# Designing a nanobody against a Chachezhania Lrp/AsnC family transcriptional regulator

The surface this nanobody covers on its target, an Lrp/AsnC family transcriptional regulator from Chachezhania, consists of one face of a helix and the loops beside it. Most of its side chains are charged, with a leucine lying among them.

Target sequence: MTTCVFIQIRCKPGTTYKVAERIALREIHSELYSTSGEYDLLMKAYVPTGDDVGKYINDNLLDIDGIERSLTTMTFKVF

Starting nanobody: QVQLVESGGGLVQVGGSLRLSCVVSGSIFSKRVIGWYRQAPGKRREMVADIDSDGSPGYAGSVKGRFTISRDNAKKTSYLQMNNVKPEDTGVYYCRLAGYDGYWGQGTQVTVSS

This is the structural model for those sequences.
């Protein structure tokens, strides 16, 4: 059983595609998009139910060089 | 067409060291992130390390501090130095170039003996 989350990622200038490639190679996402606005990437991921979402993101994402910050949006219901 | 050939595997004692190589042909190696993966018997393939075009490495928690990933762009080769190996490091090791996710070579077998 998993929880769906959306993660917006702000990257250091010039690093967005390298960050995206590392996310893709780590296979931690179900979907990954480049976006306009305050953030550079939007990632959809499934986190095992019962796991600490914050720890999961730290362990699998935030050690990637080039990430300045992230914003995680939890979901509750699929329509 | 891109080909990836892993080598350097073999039998190694617990606590020992082994260096794996991944040679890439037919691609723009120097501009892409390279990943190393392993698959233990009966388990899903897992990422162990990656390295970007600037040489910035990343590691899975299970191997951090024990494995070192590197690359030589002139030789189109990535290396995985495995130190202080443990029984759970046993498996077939694969490399993959970003953008070529459908290509898996035969890999190189690493067996850690006690």
């Amino acid at each position: 059983m998993t929880t769906c989350v959306f993660i917006q990622i702000r990257c250091k200038p010039g690093t967005t595609y390298k960050v995206a490639e590392r996310i893709a190679l780590r296979e931690i996402h179900s979907e990954l998009y480049s976006t306009s606005g305050e953030y550079d990437l939007l990632m959809k991921a499934y986190v095992p139910t019962g796991d600490d979402v914050g720890k999961y993101i730290n362990d699998n994402l935030l050690d990637i060089d080039g990430i300045e910050r992230s914003l995680t949006t939890m979901t509750f219901k699929v329509f | 067409q891109v080909q990836l050939v892993e080598s350097g595997g073999g039998l190694v004692q617990v606590g020992g060291s082994l260096r794996l190589s991944c040679v890439v042909s037919g691609s723009i190696f120097s501009k892409r992130v390279i990943g190393w993966y392993r698959q233990a018997p009966g388990k899903r393939r897992e990422m162990v390390a990656d390295i970007d075009s600037d040489g910035s490495p990343g590691y899975a928690g299970s191997v951090k501090g024990r494995f070192t990933i590197s690359r030589d762009n002139a030789k189109k080769t990535s290396y995985l130095q495995m130190n202080n190996v443990k029984p759970e490091d046993t498996g077939v090791y694969y490399c993959r170039l970003a953008g070529y996710d459908g290509y898996w070579g035969q890999g190189t077998q690493v067996t850690v003996s006690s």

Residues are numbered sequentially along each chain, without an antibody numbering scheme. Nothing here is measured in an assay; the structures and all effects on binding are a model's predictions.

The target helix presents Thr15, Lys18, Glu21, Arg22, Leu25 and Arg26, and the loops add the acidic Glu27, Asp63 and Asp65. At the start, the nanobody's CDR1 lies against Glu21, Arg22 and Leu25, while its CDR2 aspartates pair with the helix's basic residues. Its framework and CDR3 both touch Leu25. Each design is made from the current lead, initially the starting nanobody, and compared with it.

Design 1. I34M ranks about level with the starting nanobody, which remains the lead. Isoleucine and methionine at this CDR1 position both only graze target Leu25, so the interface is little altered.

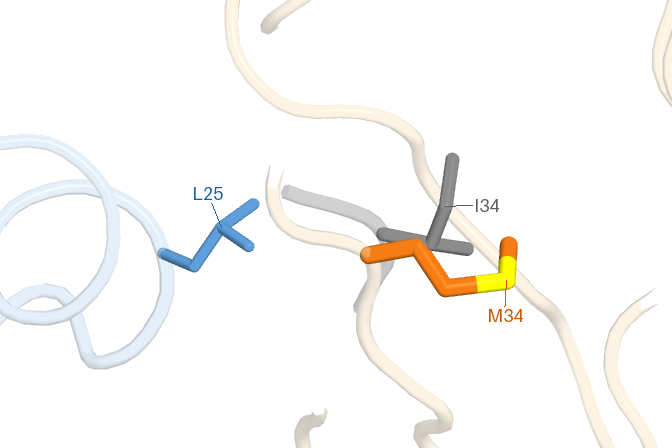
I34M beside target Leu25, with the old side chain in gray, the new one in orange and the target in blue. The close-ups each come from a single predicted structure, whose polar contacts are dashed; the text follows the consensus of the predictions, so the two can differ.

Design 2. D50S+S56Y, both in CDR2, ranks worse and is set aside. In the lead, binder Asp50 forms salt bridges with target Arg22 and Arg26, and binder Ser56 hydrogen-bonds to target Asp65. The variant cannot be placed reliably on the target. Removing the acid that pairs with the arginines is a plausible cause, but the bulky tyrosine may also contribute.

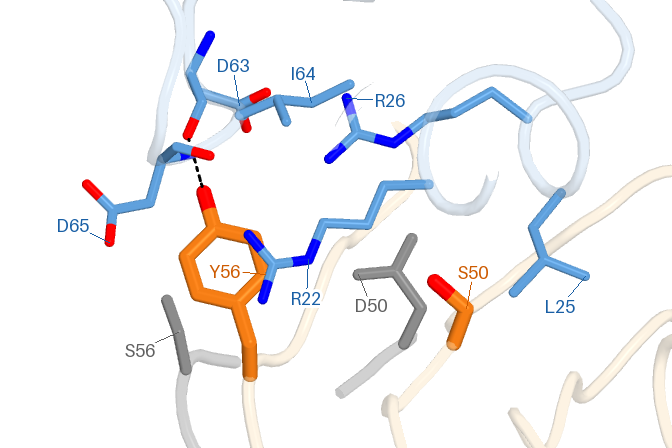
D50S+S56Y with target Arg22, Leu25, Arg26 and the stretch from Asp63 to Asp65.

Design 3. I51V+S53D leaves the ranking essentially unchanged and is not kept. CDR2 position 51 stays in marginal contact with target Arg22, while the new Asp53 gains a salt bridge to target Lys18. Elsewhere, binder Asp50 loses its backbone hydrogen bond to Arg22 and binder Arg96 leaves target Leu25, which may offset the gain.

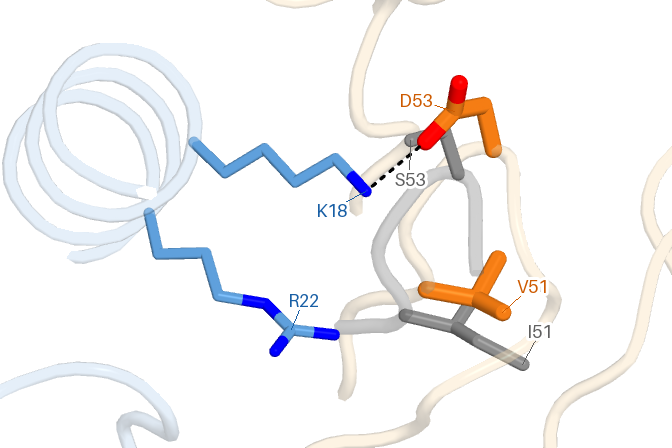
I51V+S53D with target Lys18 and Arg22.

Design 4. V33P+P57F also ranks about the same, so the lead stands. Like valine, Pro33 in CDR1 rests against target Glu21, Arg22 and Leu25, but it has no amide hydrogen and loses the backbone hydrogen bond to Glu21. Phe57 in CDR2 merely brushes the target, and the backbone bonds from binder Asp50 and Ser56 to Arg22 disappear.

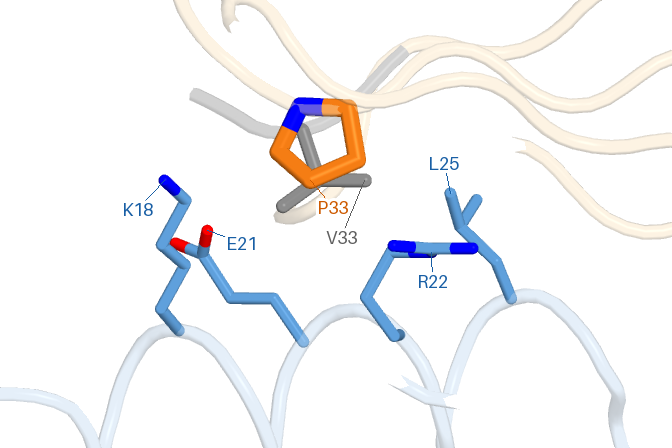
V33P with target Lys18, Glu21, Arg22 and Leu25.

Design 5. V33A+D54Y is expected to enhance affinity and becomes the current lead. Binder Ala33 gives up valine's side-chain packing but keeps the backbone hydrogen bond to target Glu21. In CDR2, Tyr54 replaces a salt bridge to target Lys18 with packing against it, something an aromatic ring can do along a lysine's hydrocarbon stem. Either change, or both, could supply the benefit.

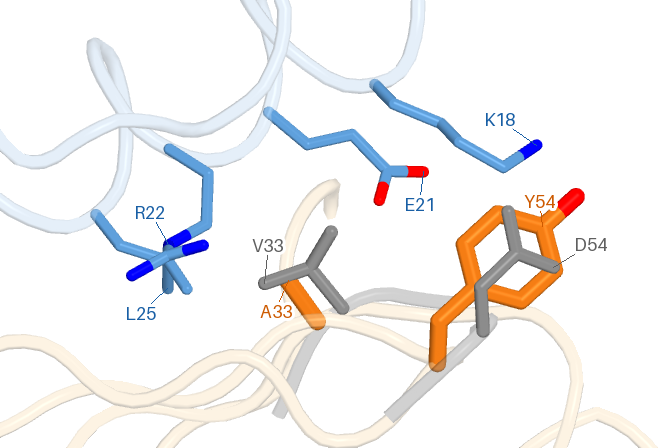
V33A+D54Y with target Lys18, Glu21, Arg22 and Leu25.

Design 6. I51D ranks better and is carried forward. Neither side chain does more than skim target Arg22, so direct contact does not explain the result. Nearby, binder Tyr54 gains packing against target Thr15 and Asp65, binder Asp50 recovers a backbone bond to Arg22 lost in design 5, and binder Asp52 no longer sits close to the like charge of Asp65. The change may therefore act by resettling CDR2.

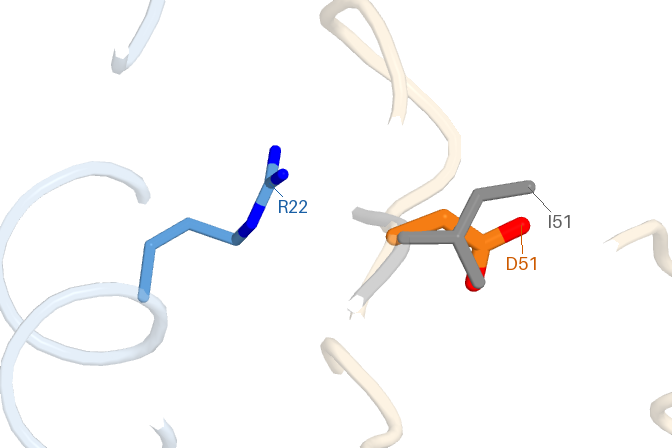
I51D with target Arg22.

Design 7. With G55K+S56W, the ranking is far worse and the lead is retained. Binder Lys55 finds no stable partner, and Trp56 lies against target Asp65 without the hydrogen bonds that serine made to it. Binder Tyr54 also loses its packing against target Thr15 and Asp65, suggesting that the pair disturbs this part of CDR2.

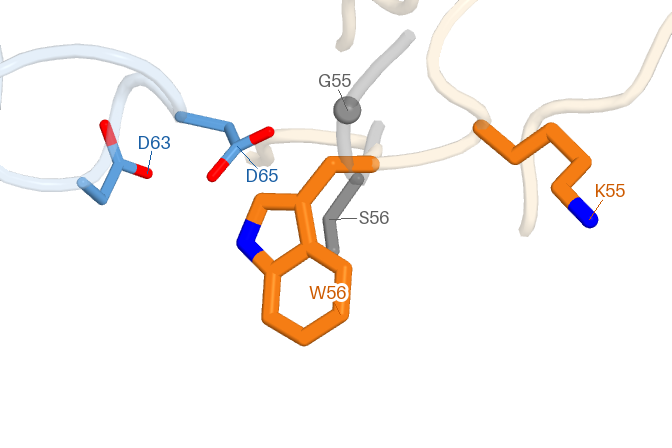
G55K+S56W with target Asp63 and Asp65.

Design 8. A33V+Y54S is expected to reduce affinity sharply and is dropped. No dependable binding arrangement emerges, so the new contacts are unknown. Serine is probably too small to reproduce the tyrosine's packing against target Thr15, Lys18 and Asp65, though its effect cannot be separated from the return of valine.

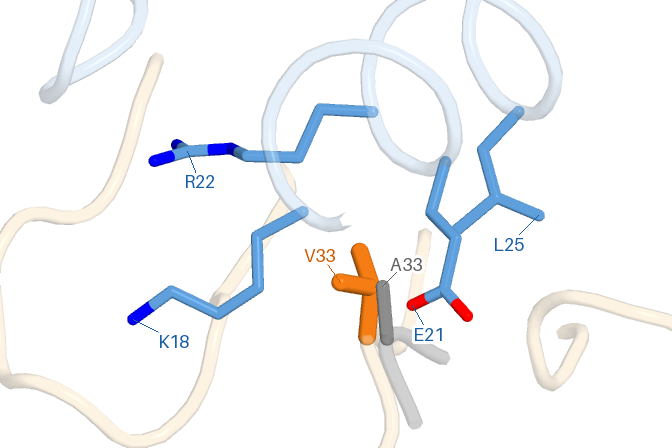
A33V with target Lys18, Glu21, Arg22 and Leu25.

Design 9. A33W+G55R ranks far worse than the current lead, and its position on the target is uncertain. Binder Ala33 sits close enough for a backbone bond to target Glu21, so tryptophan may not fit. Replacing the flexible Gly55 could also strain CDR2.

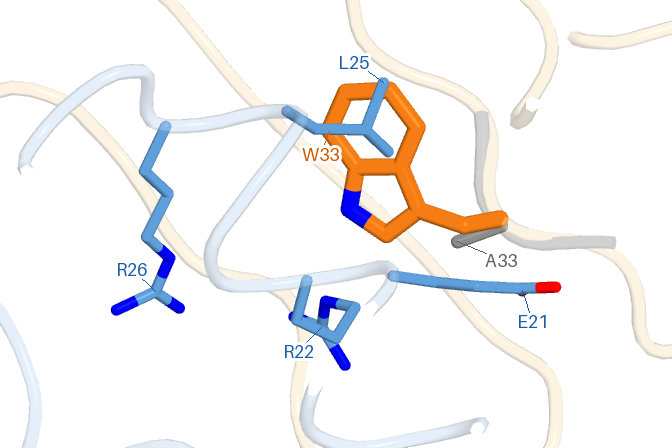
A33W laid onto the earlier design's pose, with target Glu21, Arg22, Leu25 and Arg26.

Design 10. A large loss of affinity is predicted for D52E+G55N, and it is discarded. Binder Asp52 forms a salt bridge with target Arg22, whereas the longer glutamate lies against target Lys18, near the like charge of Glu21. Binder Asn55 gains contact with target Asp65, but its neighbor Tyr54 loses packing against Thr15 and Lys18. Conserving a charge need not conserve its pairing.

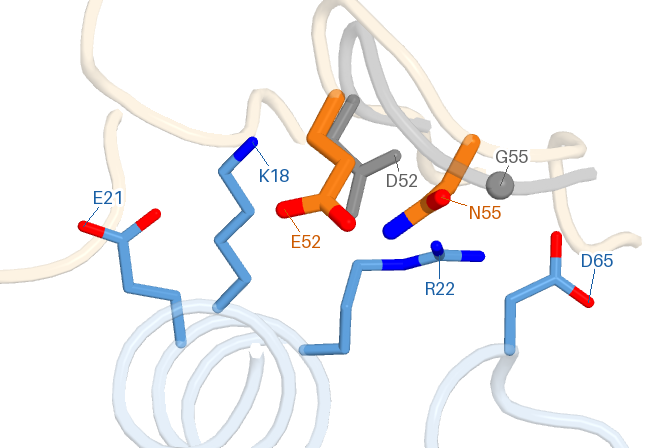
D52E+G55N with target Lys18, Glu21, Arg22 and Asp65.

Design 11. G35A+S56R ranks better and takes over as the lead. Ala35 in CDR1 sets a methyl group against target Leu25, which glycine hardly reached. Binder Arg56 keeps serine's backbone bonds to target Arg22 and Asp65, and adds packing and a salt bridge with Asp65. Both changes suit their partners chemically, and neither is tested alone.

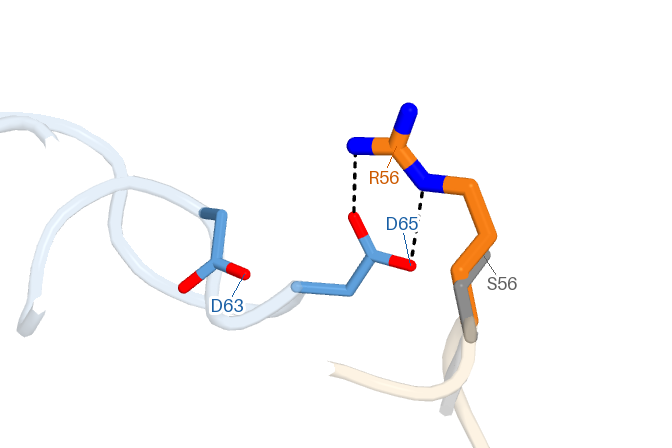
S56R with target Asp63 and Asp65.

Design 12. A33P ranks far worse and is not adopted. Proline presses against target Glu21 and Arg22 but forfeits the backbone bond to Glu21, and framework Tyr37 loses its packing against target Leu25. Design 4 lost the same bond at no net cost, but there proline replaced valine, so alanine's small size may matter too.

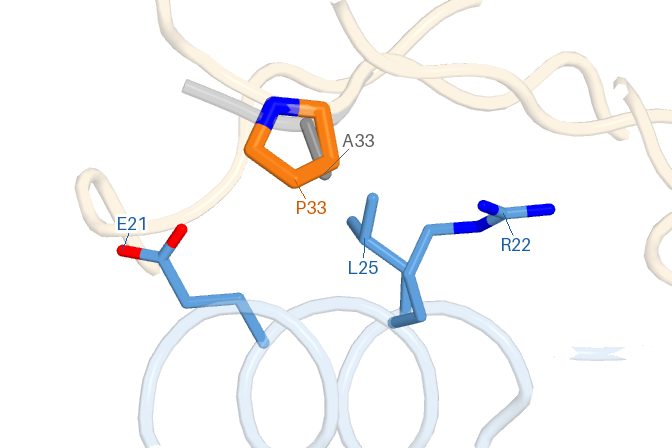
A33P with target Glu21, Arg22 and Leu25.

Design 13. D51Y is expected to reduce affinity greatly, so aspartate stays. Binder Asp51 scarcely meets target Arg22, and the variant yields no trustworthy complex, leaving the result unexplained by contacts. A large ring here may be incompatible with the shape of CDR2.

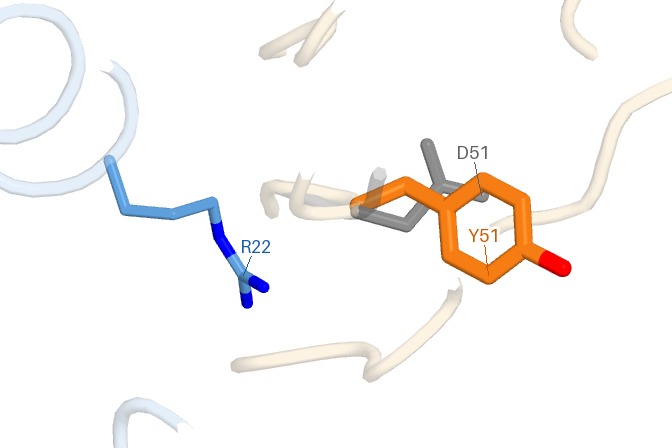
D51Y laid onto the earlier design's pose, with target Arg22.

Design 14. D52W+L97Y falls far below the current lead. Binder Trp52 lies against target Lys18 and Arg22 but cannot replace the salt bridge to Arg22, and binder Asp50 loses its packing against target Arg22 and Arg26. In CDR3, Tyr97 only grazes target Leu25, as leucine did. The contacts point toward position 52, although the pair does not isolate it.

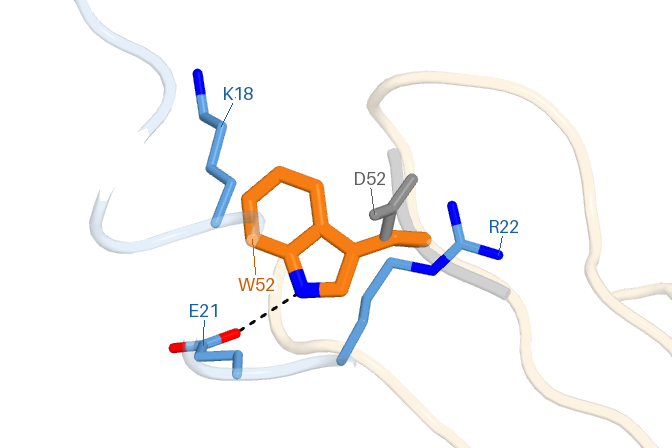
D52W with target Lys18, Glu21 and Arg22.

Design 15. D50Q on its own ranks far worse and is rejected. The model finds no reliable placement for it. Neutral glutamine cannot form aspartate's salt bridges to target Arg22 and Arg26, which, together with design 2, suggests that this position needs its negative charge.

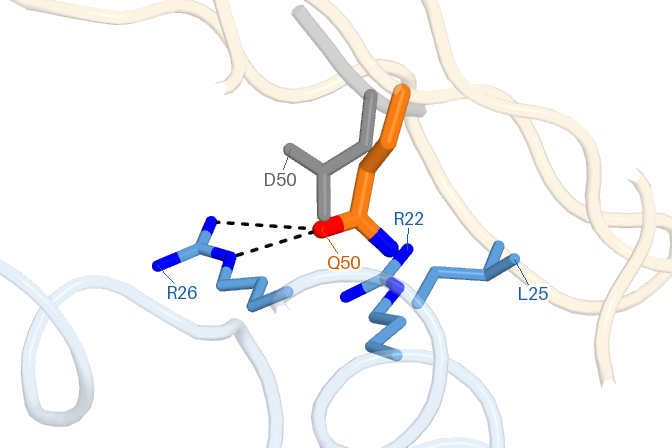
D50Q with target Arg22, Leu25 and Arg26.

Design 16. I34M+A35L is expected to reduce affinity substantially, and the lead is unchanged. Binder Ala35 fits against target Leu25, whereas the variant has no well-defined position on the target. Because I34M was neutral in design 1, crowding by the larger Leu35 is the likelier cause, though the surrounding sequence now differs.

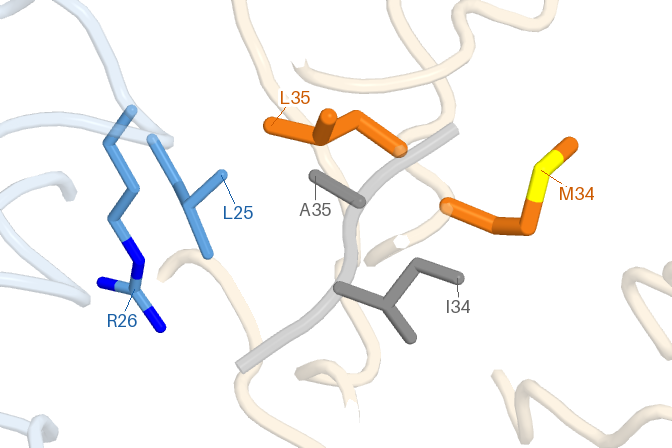
I34M+A35L with target Leu25 and Arg26.

The best overall is design 11, which carries V33A+G35A+I51D+D54Y+S56R. It ranks far better than the starting nanobody, and its interface is predicted with moderate confidence.

Final nanobody: QVQLVESGGGLVQVGGSLRLSCVVSGSIFSKRAIAWYRQAPGKRREMVADDDSYGRPGYAGSVKGRFTISRDNAKKTSYLQMNNVKPEDTGVYYCRLAGYDGYWGQGTQVTVSS

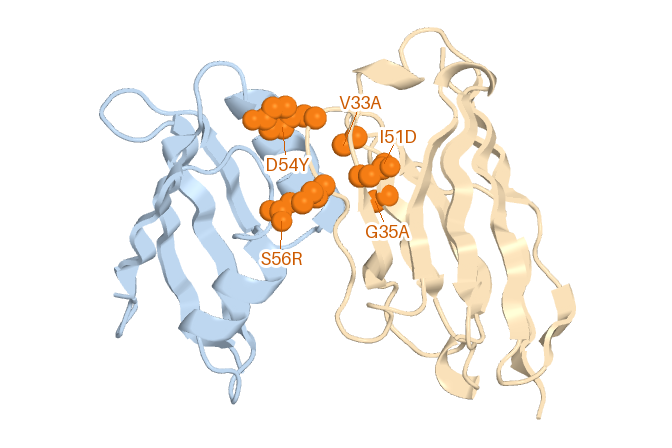
The whole final complex, with the target in pale blue, the binder in pale orange and the side chains that differ from the start as orange spheres.

Against this target, the predictions favor a CDR2 that matches the local charges. Short acids at binder positions 50 and 52 pair with target Arg22, with Asp50 also reaching Arg26, and binder Arg56 pairs with target Asp65. Binder Tyr54 spreads across target Thr15, Lys18 and Asp65, while aspartate at position 51 appears to help indirectly.

In CDR1, they favor alanine at 33, with its backbone bond to target Glu21, and at 35, against target Leu25. The binder's unvaried Arg32 pairs with Glu21, its Tyr37 and Ala98 help cover Leu25, and its Met47 rests on Arg26. The predictions argue against removing the charge at 50, lengthening the side chain at 52, putting proline in place of Ala33, or adding bulk at 33, 35 or 51. Gly55 is also best retained, since every design that replaces it ranks far worse, although each carries a second change.